Engineer: The target is the FIMAH domain-containing protein from Acrocarpospora corrugata.

Target sequence: MQTVQTVKFSLWTSTDEISALIDRFKAERKLTPAAAVKLQVRSARVMVSEDKGRERDKKKIVKKLERFVEAVNDPKIVSDAQIKATLLRDANALIVENGGTPEN

Starting nanobody: QVQLQESGGGLVQAGGSLRLSCAASGNVNSIGYMGWYRQAPGKEREFVAGITDGYGASADSVKGRFTISRDNAKNTVYLQMNSLKPEDTAVYYCAAILRGVYRLYWGQGTQVTVSS

Here is the predicted structure of the unmutated complex.
């Protein structure tokens, strides 16, 4: 009997995962390329602060995540309600992780 | 694995123009997002412009003056900088996000100095 290897699915919310979701939604044509670049610019700005790895950068990370949330909430950028909910859930989880308060 | 090499920096008079290049090598098919950032002495590295699938976005501070573009045949991203101002003086860095990994990779930077 072959033992089934357990594939560990980590549901860690990270900026890398948000960037991957943006790229996937673009490939599925659920985001226009113009919308995708606006979102990727903001996720990359979060990555810049995360790469420093310093505790005092958490406020900057939260502010950059809030700018990402603003873009997700713009119906000209994200019009699909399921995509909006998915991106907001992940972004707000990261905000909380970095000591911020999530926004609607 | 990808390597990013910036070029085209230098000294230029205010009002002048420069074009920066960022040549990518290695597993370039994995590159989805590329961007330009800059860092002046004593300041944080800040976003300048980014591009995905030929669609670009620029920071408000450079909008209308700087344009990002990509030449897929050469795997090179350009930053055309017009109407340069002394406050544009900085080290300019190229960055990329690779598909499958989704981590930010950096070039070494190129100095841009704008004299009045």
């Amino acid at each position: 009997m072959q033992t089934v290897q357990t594939v560990k699915f980590s549901l860690w919310t990270s900026t890398d995962e948000i960037s991957a979701l943006i790229d996937r939604f673009k490939a599925e044509r659920k985001l226009t390329p113009a919308a995708a670049v606006k979102l990727q610019v903001r996720s990359a700005r979060v990555m810049v602060s995360e790469d420093k790895g310093r505790e005092r950068d958490k406020k900057k990370i939260v502010k950059k995540l809030e700018r990402f949330v603003e873009a997700v909430n713009d119906p000209k950028i994200v019009s699909d309600a399921q995509i909006k909910a998915t991106l907001l859930r992940d972004a707000n989880a990261l905000i909380v992780e970095n000591g911020g308060t999530p926004e609607n | 694995q990808v390597q990013l090499q910036e070029s085209g920096g230098g000294l230029v008079q205010a009002g002048g123009s420069l074009r920066l290049s960022c040549a990518a090598s290695g597993n370039v098919n994995s590159i989805g997002y590329m961007g330009w950032y800059r860092q002046a002495p004593g300041k944080e590295r800040e976003f300048v412009a980014g591009i995905t699938d030929g669609y670009g976005a620029s920071a408000d501070s450079v909008k209308g003056r700087f344009t990002i573009s990509r030449d897929n045949a050469k795997n090179t991203v350009y930053l055309q900088m017009n109407s340069l101002k002394p406050e544009d003086t900085a080290v300019y860095y190229c960055a990329a996000i690779l598909r499958g990994v989704y981590r930010l990779y950096w070039g070494q930077g190129t100095q841009v100095t704008v004299s009045s």

Analyst: All structures here are computed, and each change in binding is a model's prediction for that variant's interface, not a measurement.

Engineer: Numbering sequentially along each chain, the first trial is G32N, in the binder's CDR1. What happens?

Analyst: Predicted binding is stronger. Glycine has no steady contact with the target, whereas asparagine rests against target D23. Adding a side chain probably fills space that glycine leaves empty. G32N enters the working design.

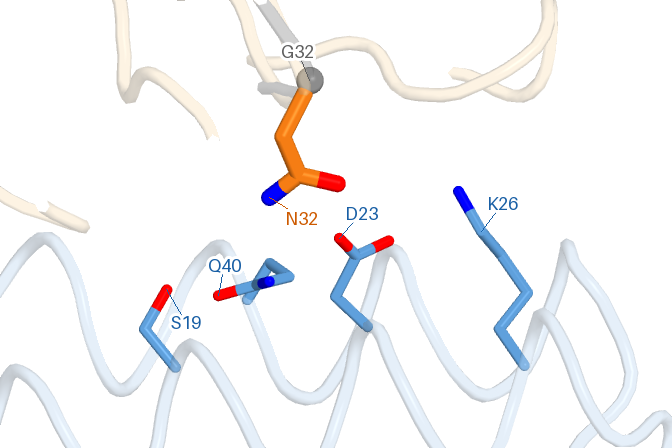
G32N is shown with the old residue in gray, the new one in orange and target S19, D23, K26 and Q40 in blue. Dashes in these pictures mark polar contacts in a single prediction; the text goes by what most predictions agree on, which may be fewer bonds.

Engineer: What does T52Q, in CDR2, do on that background?

Analyst: It makes predicted binding much stronger and is carried forward. Threonine touches target K26 and V37, while glutamine keeps only V37. Binder N32 trades its packing for hydrogen bonds to target D23 and Q40. Binder D53 stops packing against target K26, and binder R103 loses a salt bridge to target D16. The longer, neutral side chain may let the loops settle better, though no single contact accounts for the gain.

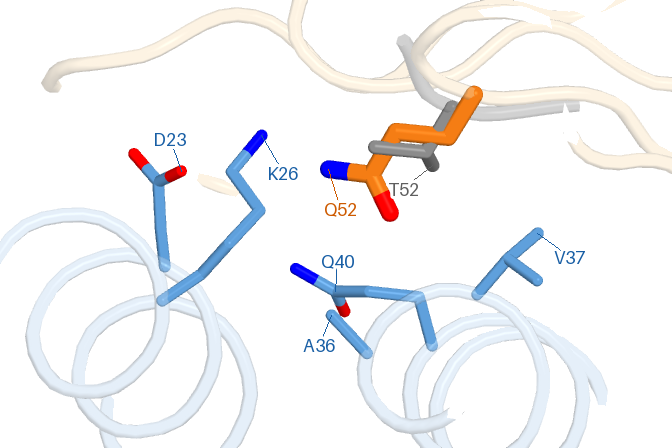
T52Q is shown with target D23, K26, V37 and Q40.

Engineer: How about Y102W, in CDR3?

Analyst: Predicted binding is weaker, so tyrosine stays. Both rings lie against target D16, S19, A20 and D23, but tryptophan lacks the hydrogen bond to D23. That suggests the tyrosine hydroxyl is useful beside this carboxylate.

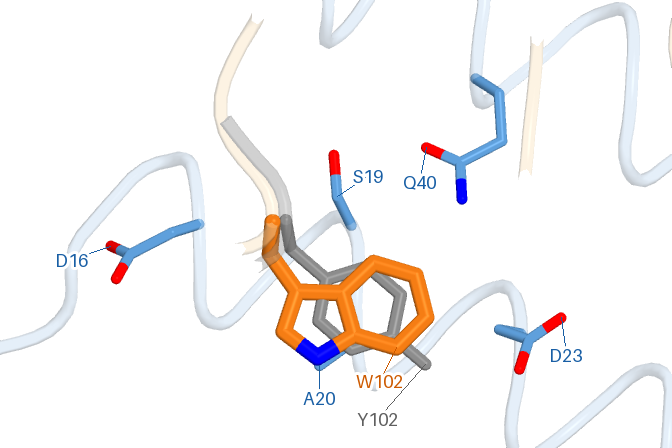
Y102W appears beside target D16, S19, A20 and D23.

Engineer: And its neighbor, R103K?

Analyst: Predicted binding is much weaker. Arginine contacts target D16 and M47 and forms salt bridges with target E50 and D51, while lysine finds no steady partner. Binder N32 also loses its hydrogen bond to target Q40, and binder L104 its contact with target A44. Positive charge alone seems insufficient without arginine's reach and broad guanidinium group.

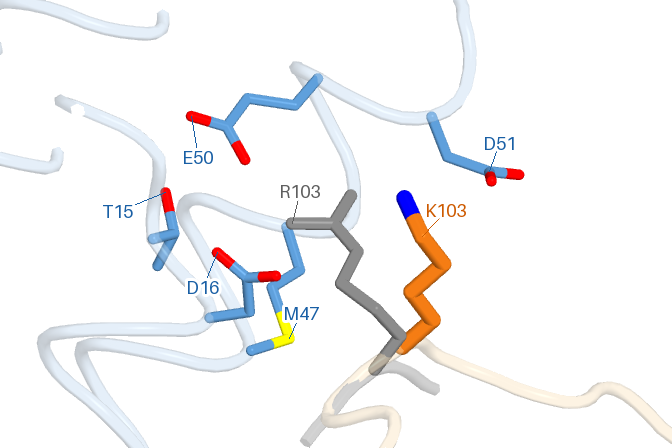
R103K is drawn with target D16, M47, E50 and D51.

Engineer: What comes of I97L, also in CDR3?

Analyst: Much weaker predicted binding. Isoleucine and leucine both sit against target M47, so the contacts don't explain the drop. The two differ in where they branch, which may matter for the loop's shape.

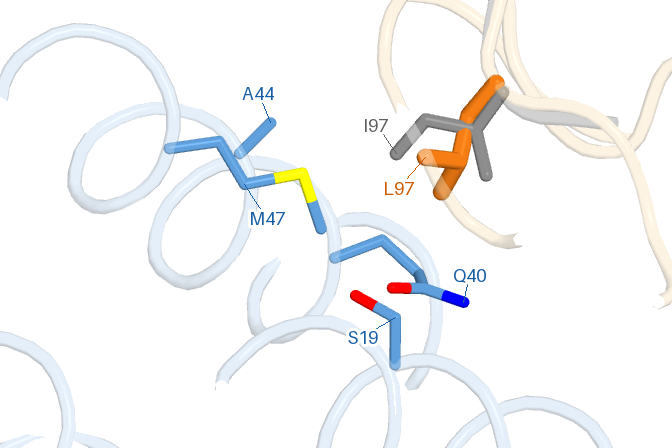
I97L is shown near target S19, Q40, A44 and M47.

Engineer: Back in CDR2, how does Q52Y fare?

Analyst: Predicted binding weakens sharply. Glutamine lies against target V37, but the tyrosine variant has no reliably predicted placement, so its contacts can't be read. A bulky, rigid ring may not fit where glutamine does.

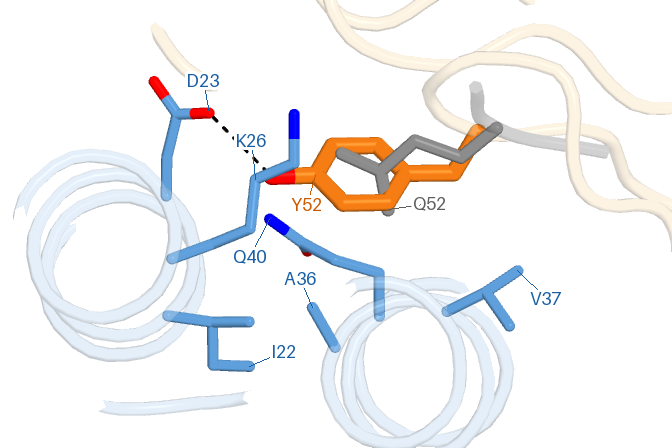
Q52Y appears with target K26, A36, V37 and Q40.

Engineer: What about I97S, in CDR3?

Analyst: Predicted binding is far weaker. Isoleucine offers target M47 a hydrophobic partner, and with serine the arrangement of the complex is uncertain. A small polar side chain is probably a poor match for methionine.

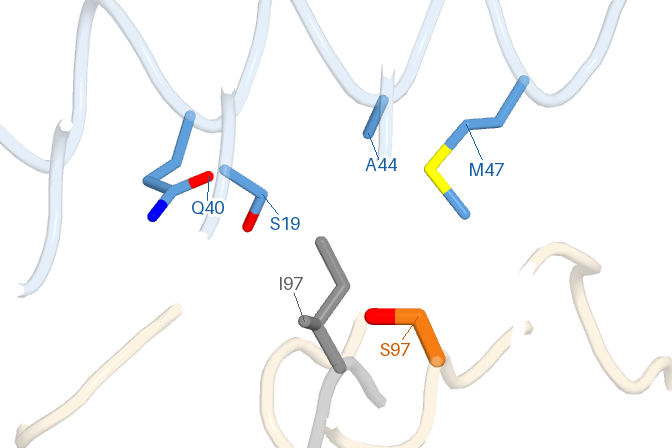
I97S is drawn alongside target S19, Q40, A44 and M47.

Engineer: And Q52R, in CDR2?

Analyst: That gives much weaker predicted binding. No dependable complex emerges to compare with glutamine's contact at target V37. Arginine's extra length could be the trouble, as could its positive charge near target K26.

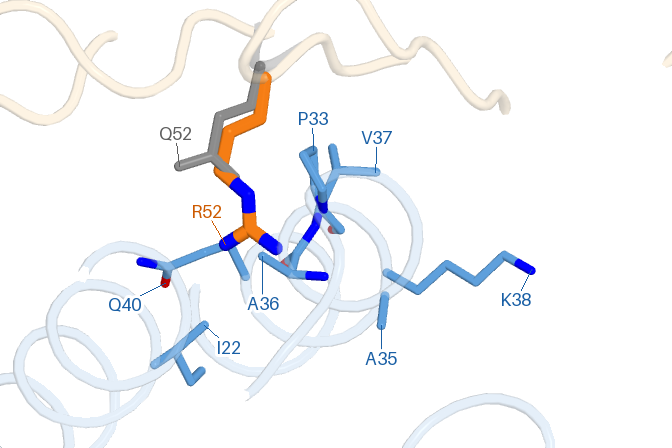
Q52R is laid onto the earlier design's pose, near target P33, V37, K38 and Q40.

Engineer: How does the CDR3 substitution I97Q compare with the working design?

Analyst: Its predicted binding is much weaker. Glutamine is closer to isoleucine in size than serine is, yet this variant can't be placed with confidence either. The surface at target M47 seems to need hydrophobic character as well as bulk.

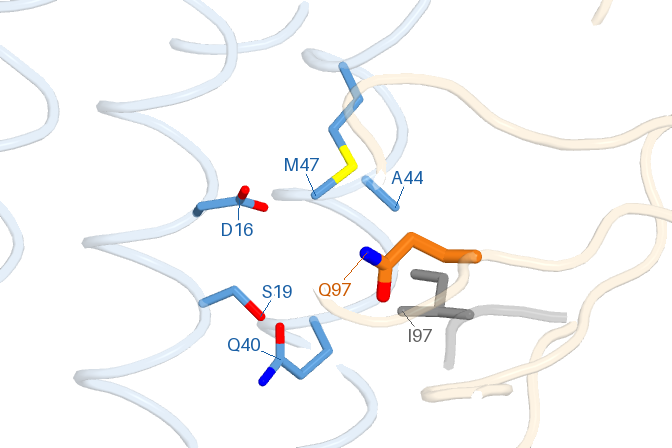
I97Q is shown with target D16, Q40, A44 and M47.

Engineer: What does I51L do in CDR2?

Analyst: It weakens predicted binding. Either residue only grazes target V37, but binder L104 loses its contact with target A44. The effect may be indirect, through the nanobody's own packing.

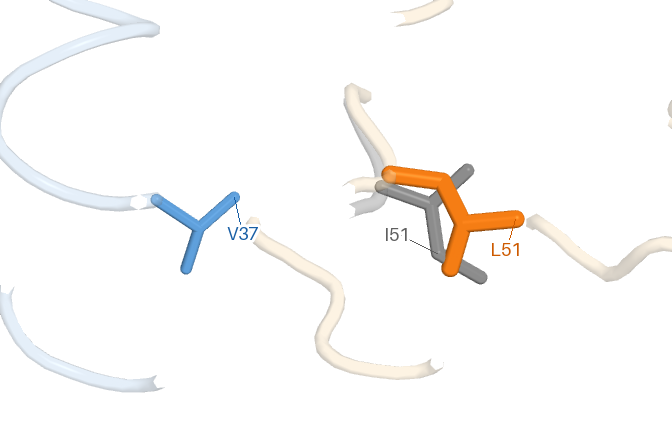
I51L appears next to target V37.

Engineer: What about I97N, in CDR3?

Analyst: Predicted binding is far weaker. The pose is too uncertain to say what replaces isoleucine's contact with target M47. Asparagine's polar amide probably suits that surface no better than serine or glutamine does.

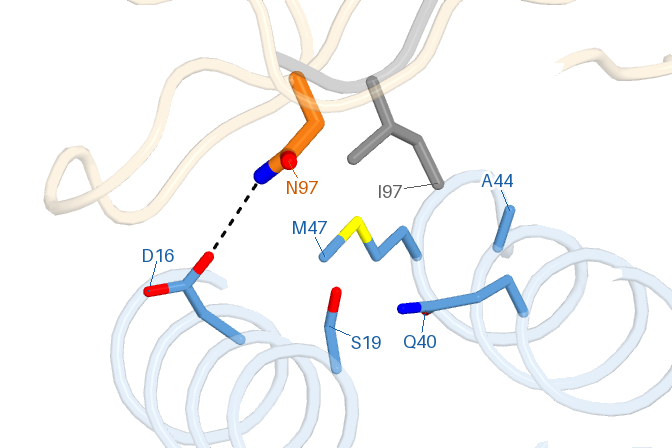
I97N is drawn near target D16, Q40, A44 and M47.

Engineer: And D53R, in CDR2?

Analyst: Predicted binding becomes much weaker. Aspartate forms a salt bridge with target K26, while the arginine variant has no trustworthy placement. Reversing the charge would plausibly turn that attraction into repulsion.

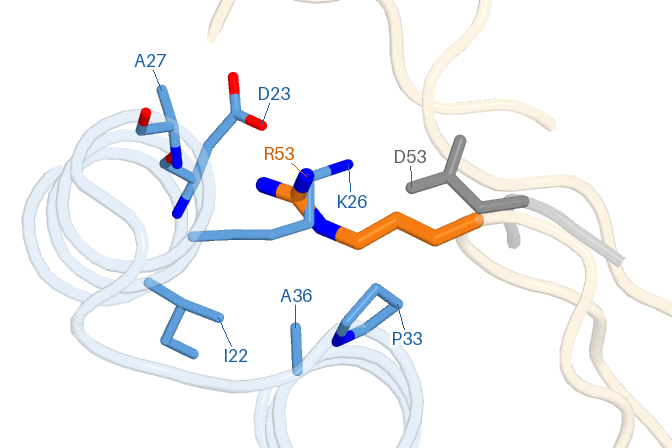
D53R is overlaid on the earlier design's pose, with target D23, K26, A27 and P33.

Engineer: What follows from Y102A, in CDR3?

Analyst: Far weaker predicted binding. Tyrosine covers target D16, S19, A20 and D23 and hydrogen-bonds to D23, whereas alanine leaves the complex ill-defined. A methyl group can supply neither the coverage nor the bond. Since tryptophan costs less, the ring itself probably contributes.

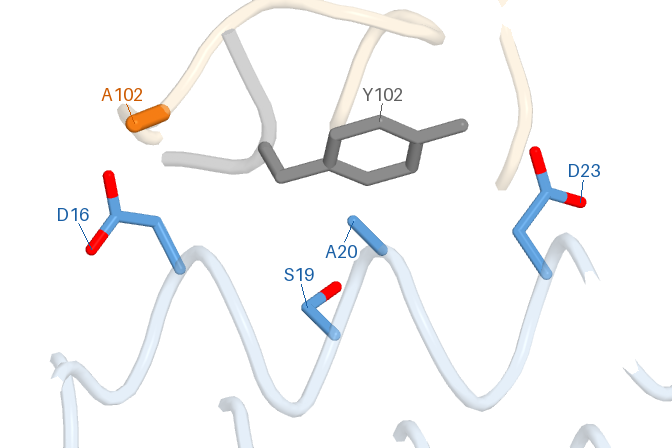
Y102A is laid onto the earlier design's pose, beside target D16, S19, A20 and D23.

Engineer: How does Y55I, in CDR2, turn out?

Analyst: Predicted binding is weaker. Isoleucine touches target P33, A34 and V37, just as tyrosine does. Binder W106 gains a hydrogen bond to target D51, while binder L104 comes away from target A44. A flat ring may cover this nonpolar patch better, as aromatics often pair well with proline.

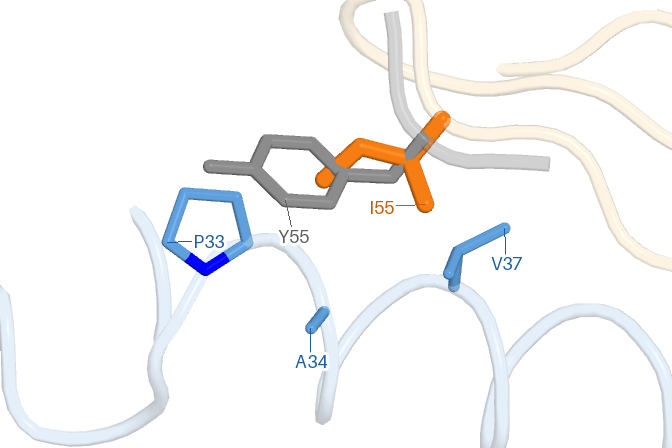
Y55I is shown with target P33, A34 and V37.

Engineer: And I51M, in the same loop?

Analyst: Weaker predicted binding, so the working design still carries only G32N and T52Q. Methionine, like isoleucine, hardly reaches target V37, and the contacts offer no explanation. Taken with leucine, it hints that isoleucine's branching helps support CDR2.

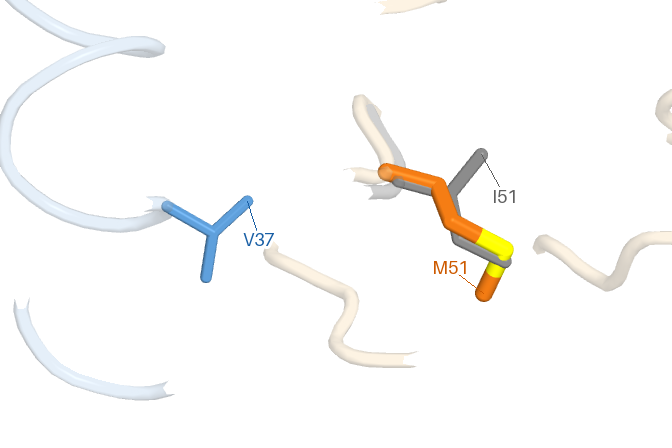
I51M is drawn beside target V37.

Engineer: What happens with N32L, in CDR1?

Analyst: Predicted binding is stronger, and leucine joins the working design. Asparagine's hydrogen bonds to target D23 and Q40 give way to packing against D23. Binder Y33 and Q52 now press against target Q40, and binder R99 packs against target D23 and is no longer close to the like charge of target K26. A snugger fit across these neighbors seems to outweigh the lost hydrogen bonds.

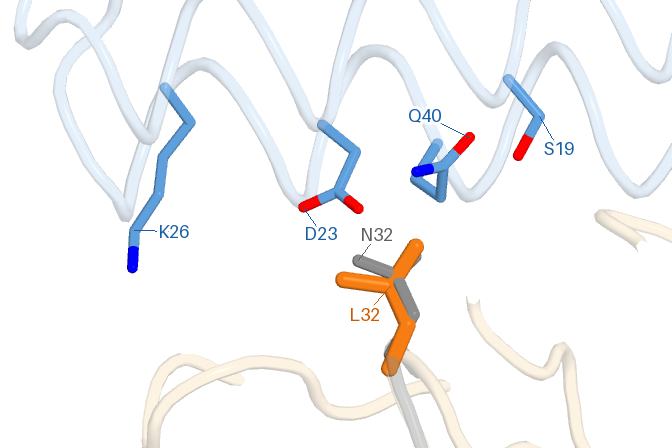
N32L appears with target S19, D23, K26 and Q40.

Engineer: What about Y33V, next door?

Analyst: It leaves predicted binding weaker. Tyrosine spans target Q40 and V41, but valine reaches only Q40. Binder Q52 shifts from target Q40 to K26, binder I97 loses target M47, and binder E44 loses target K52. The larger ring may help seat the rest of the interface.

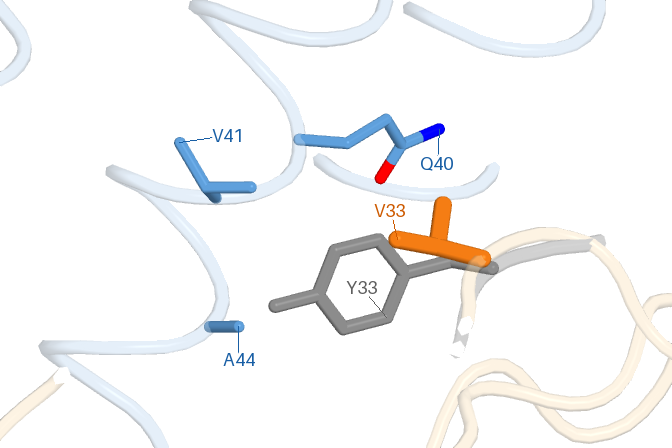
Y33V is shown near target Q40, V41 and A44.

Engineer: And V101K, in CDR3?

Analyst: Predicted binding is weaker, so valine stays. Both residues merely brush target D16, and lysine gains no salt bridge there. Binder E44 loses its contact with target K52, but the local contacts don't explain the result.

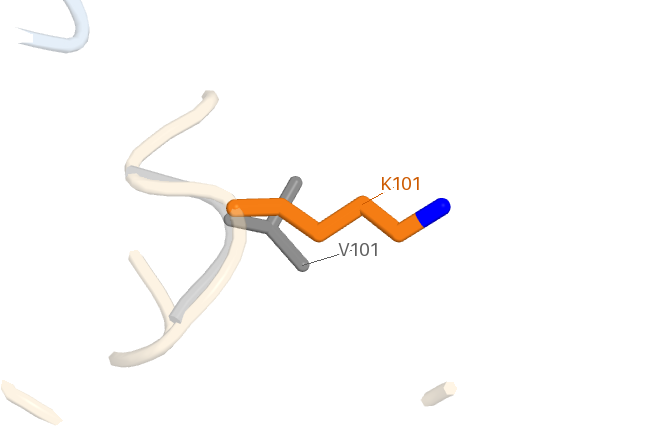
V101K is shown with no target residue close enough to be drawn.

Engineer: Which design is best overall?

Analyst: The one carrying G32L and T52Q relative to the start, with much stronger predicted binding and a confidently modelled interface.

Its sequence: QVQLQESGGGLVQAGGSLRLSCAASGNVNSILYMGWYRQAPGKEREFVAGIQDGYGASADSVKGRFTISRDNAKNTVYLQMNSLKPEDTAVYYCAAILRGVYRLYWGQGTQVTVSS

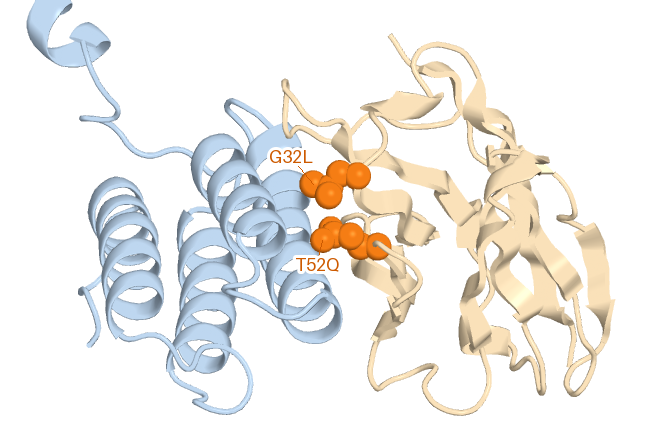
The final complex has the target in pale blue, the binder in pale orange and the side chains that differ from the start as orange spheres.

Engineer: What does this target want from a binder?

Analyst: The predictions favor close packing along its helices, flanked by matched charges. For packing, they favor binder L32 against target D23, a neutral, medium-length Q52 against target V37 and Q40, and isoleucine specifically at 97 against target M47. They also favor tyrosines: binder Y33 on target Q40 and V41, Y55 on target P33, A34 and V37, and Y102 along the target helix from D16 to D23.

For charge, they favor an acidic binder residue at 53 facing target K26, and arginine at 103 reaching target E50 and D51. Binder R99 also pairs with target D23, and framework E44 with target K60 and K64, while binder Y37, F47, L104 and W106 cover the target helix from V41 to V48. No trial tests those positions.

The predictions disfavor polar residues or leucine at binder position 97, tyrosine or arginine at 52, charge reversal at 53, lysine at 101 or 103, and the tested replacements for I51 and the tyrosines. Even a conservative substitution can weaken predicted binding here, while giving up hydrogen bonds for better packing can strengthen it.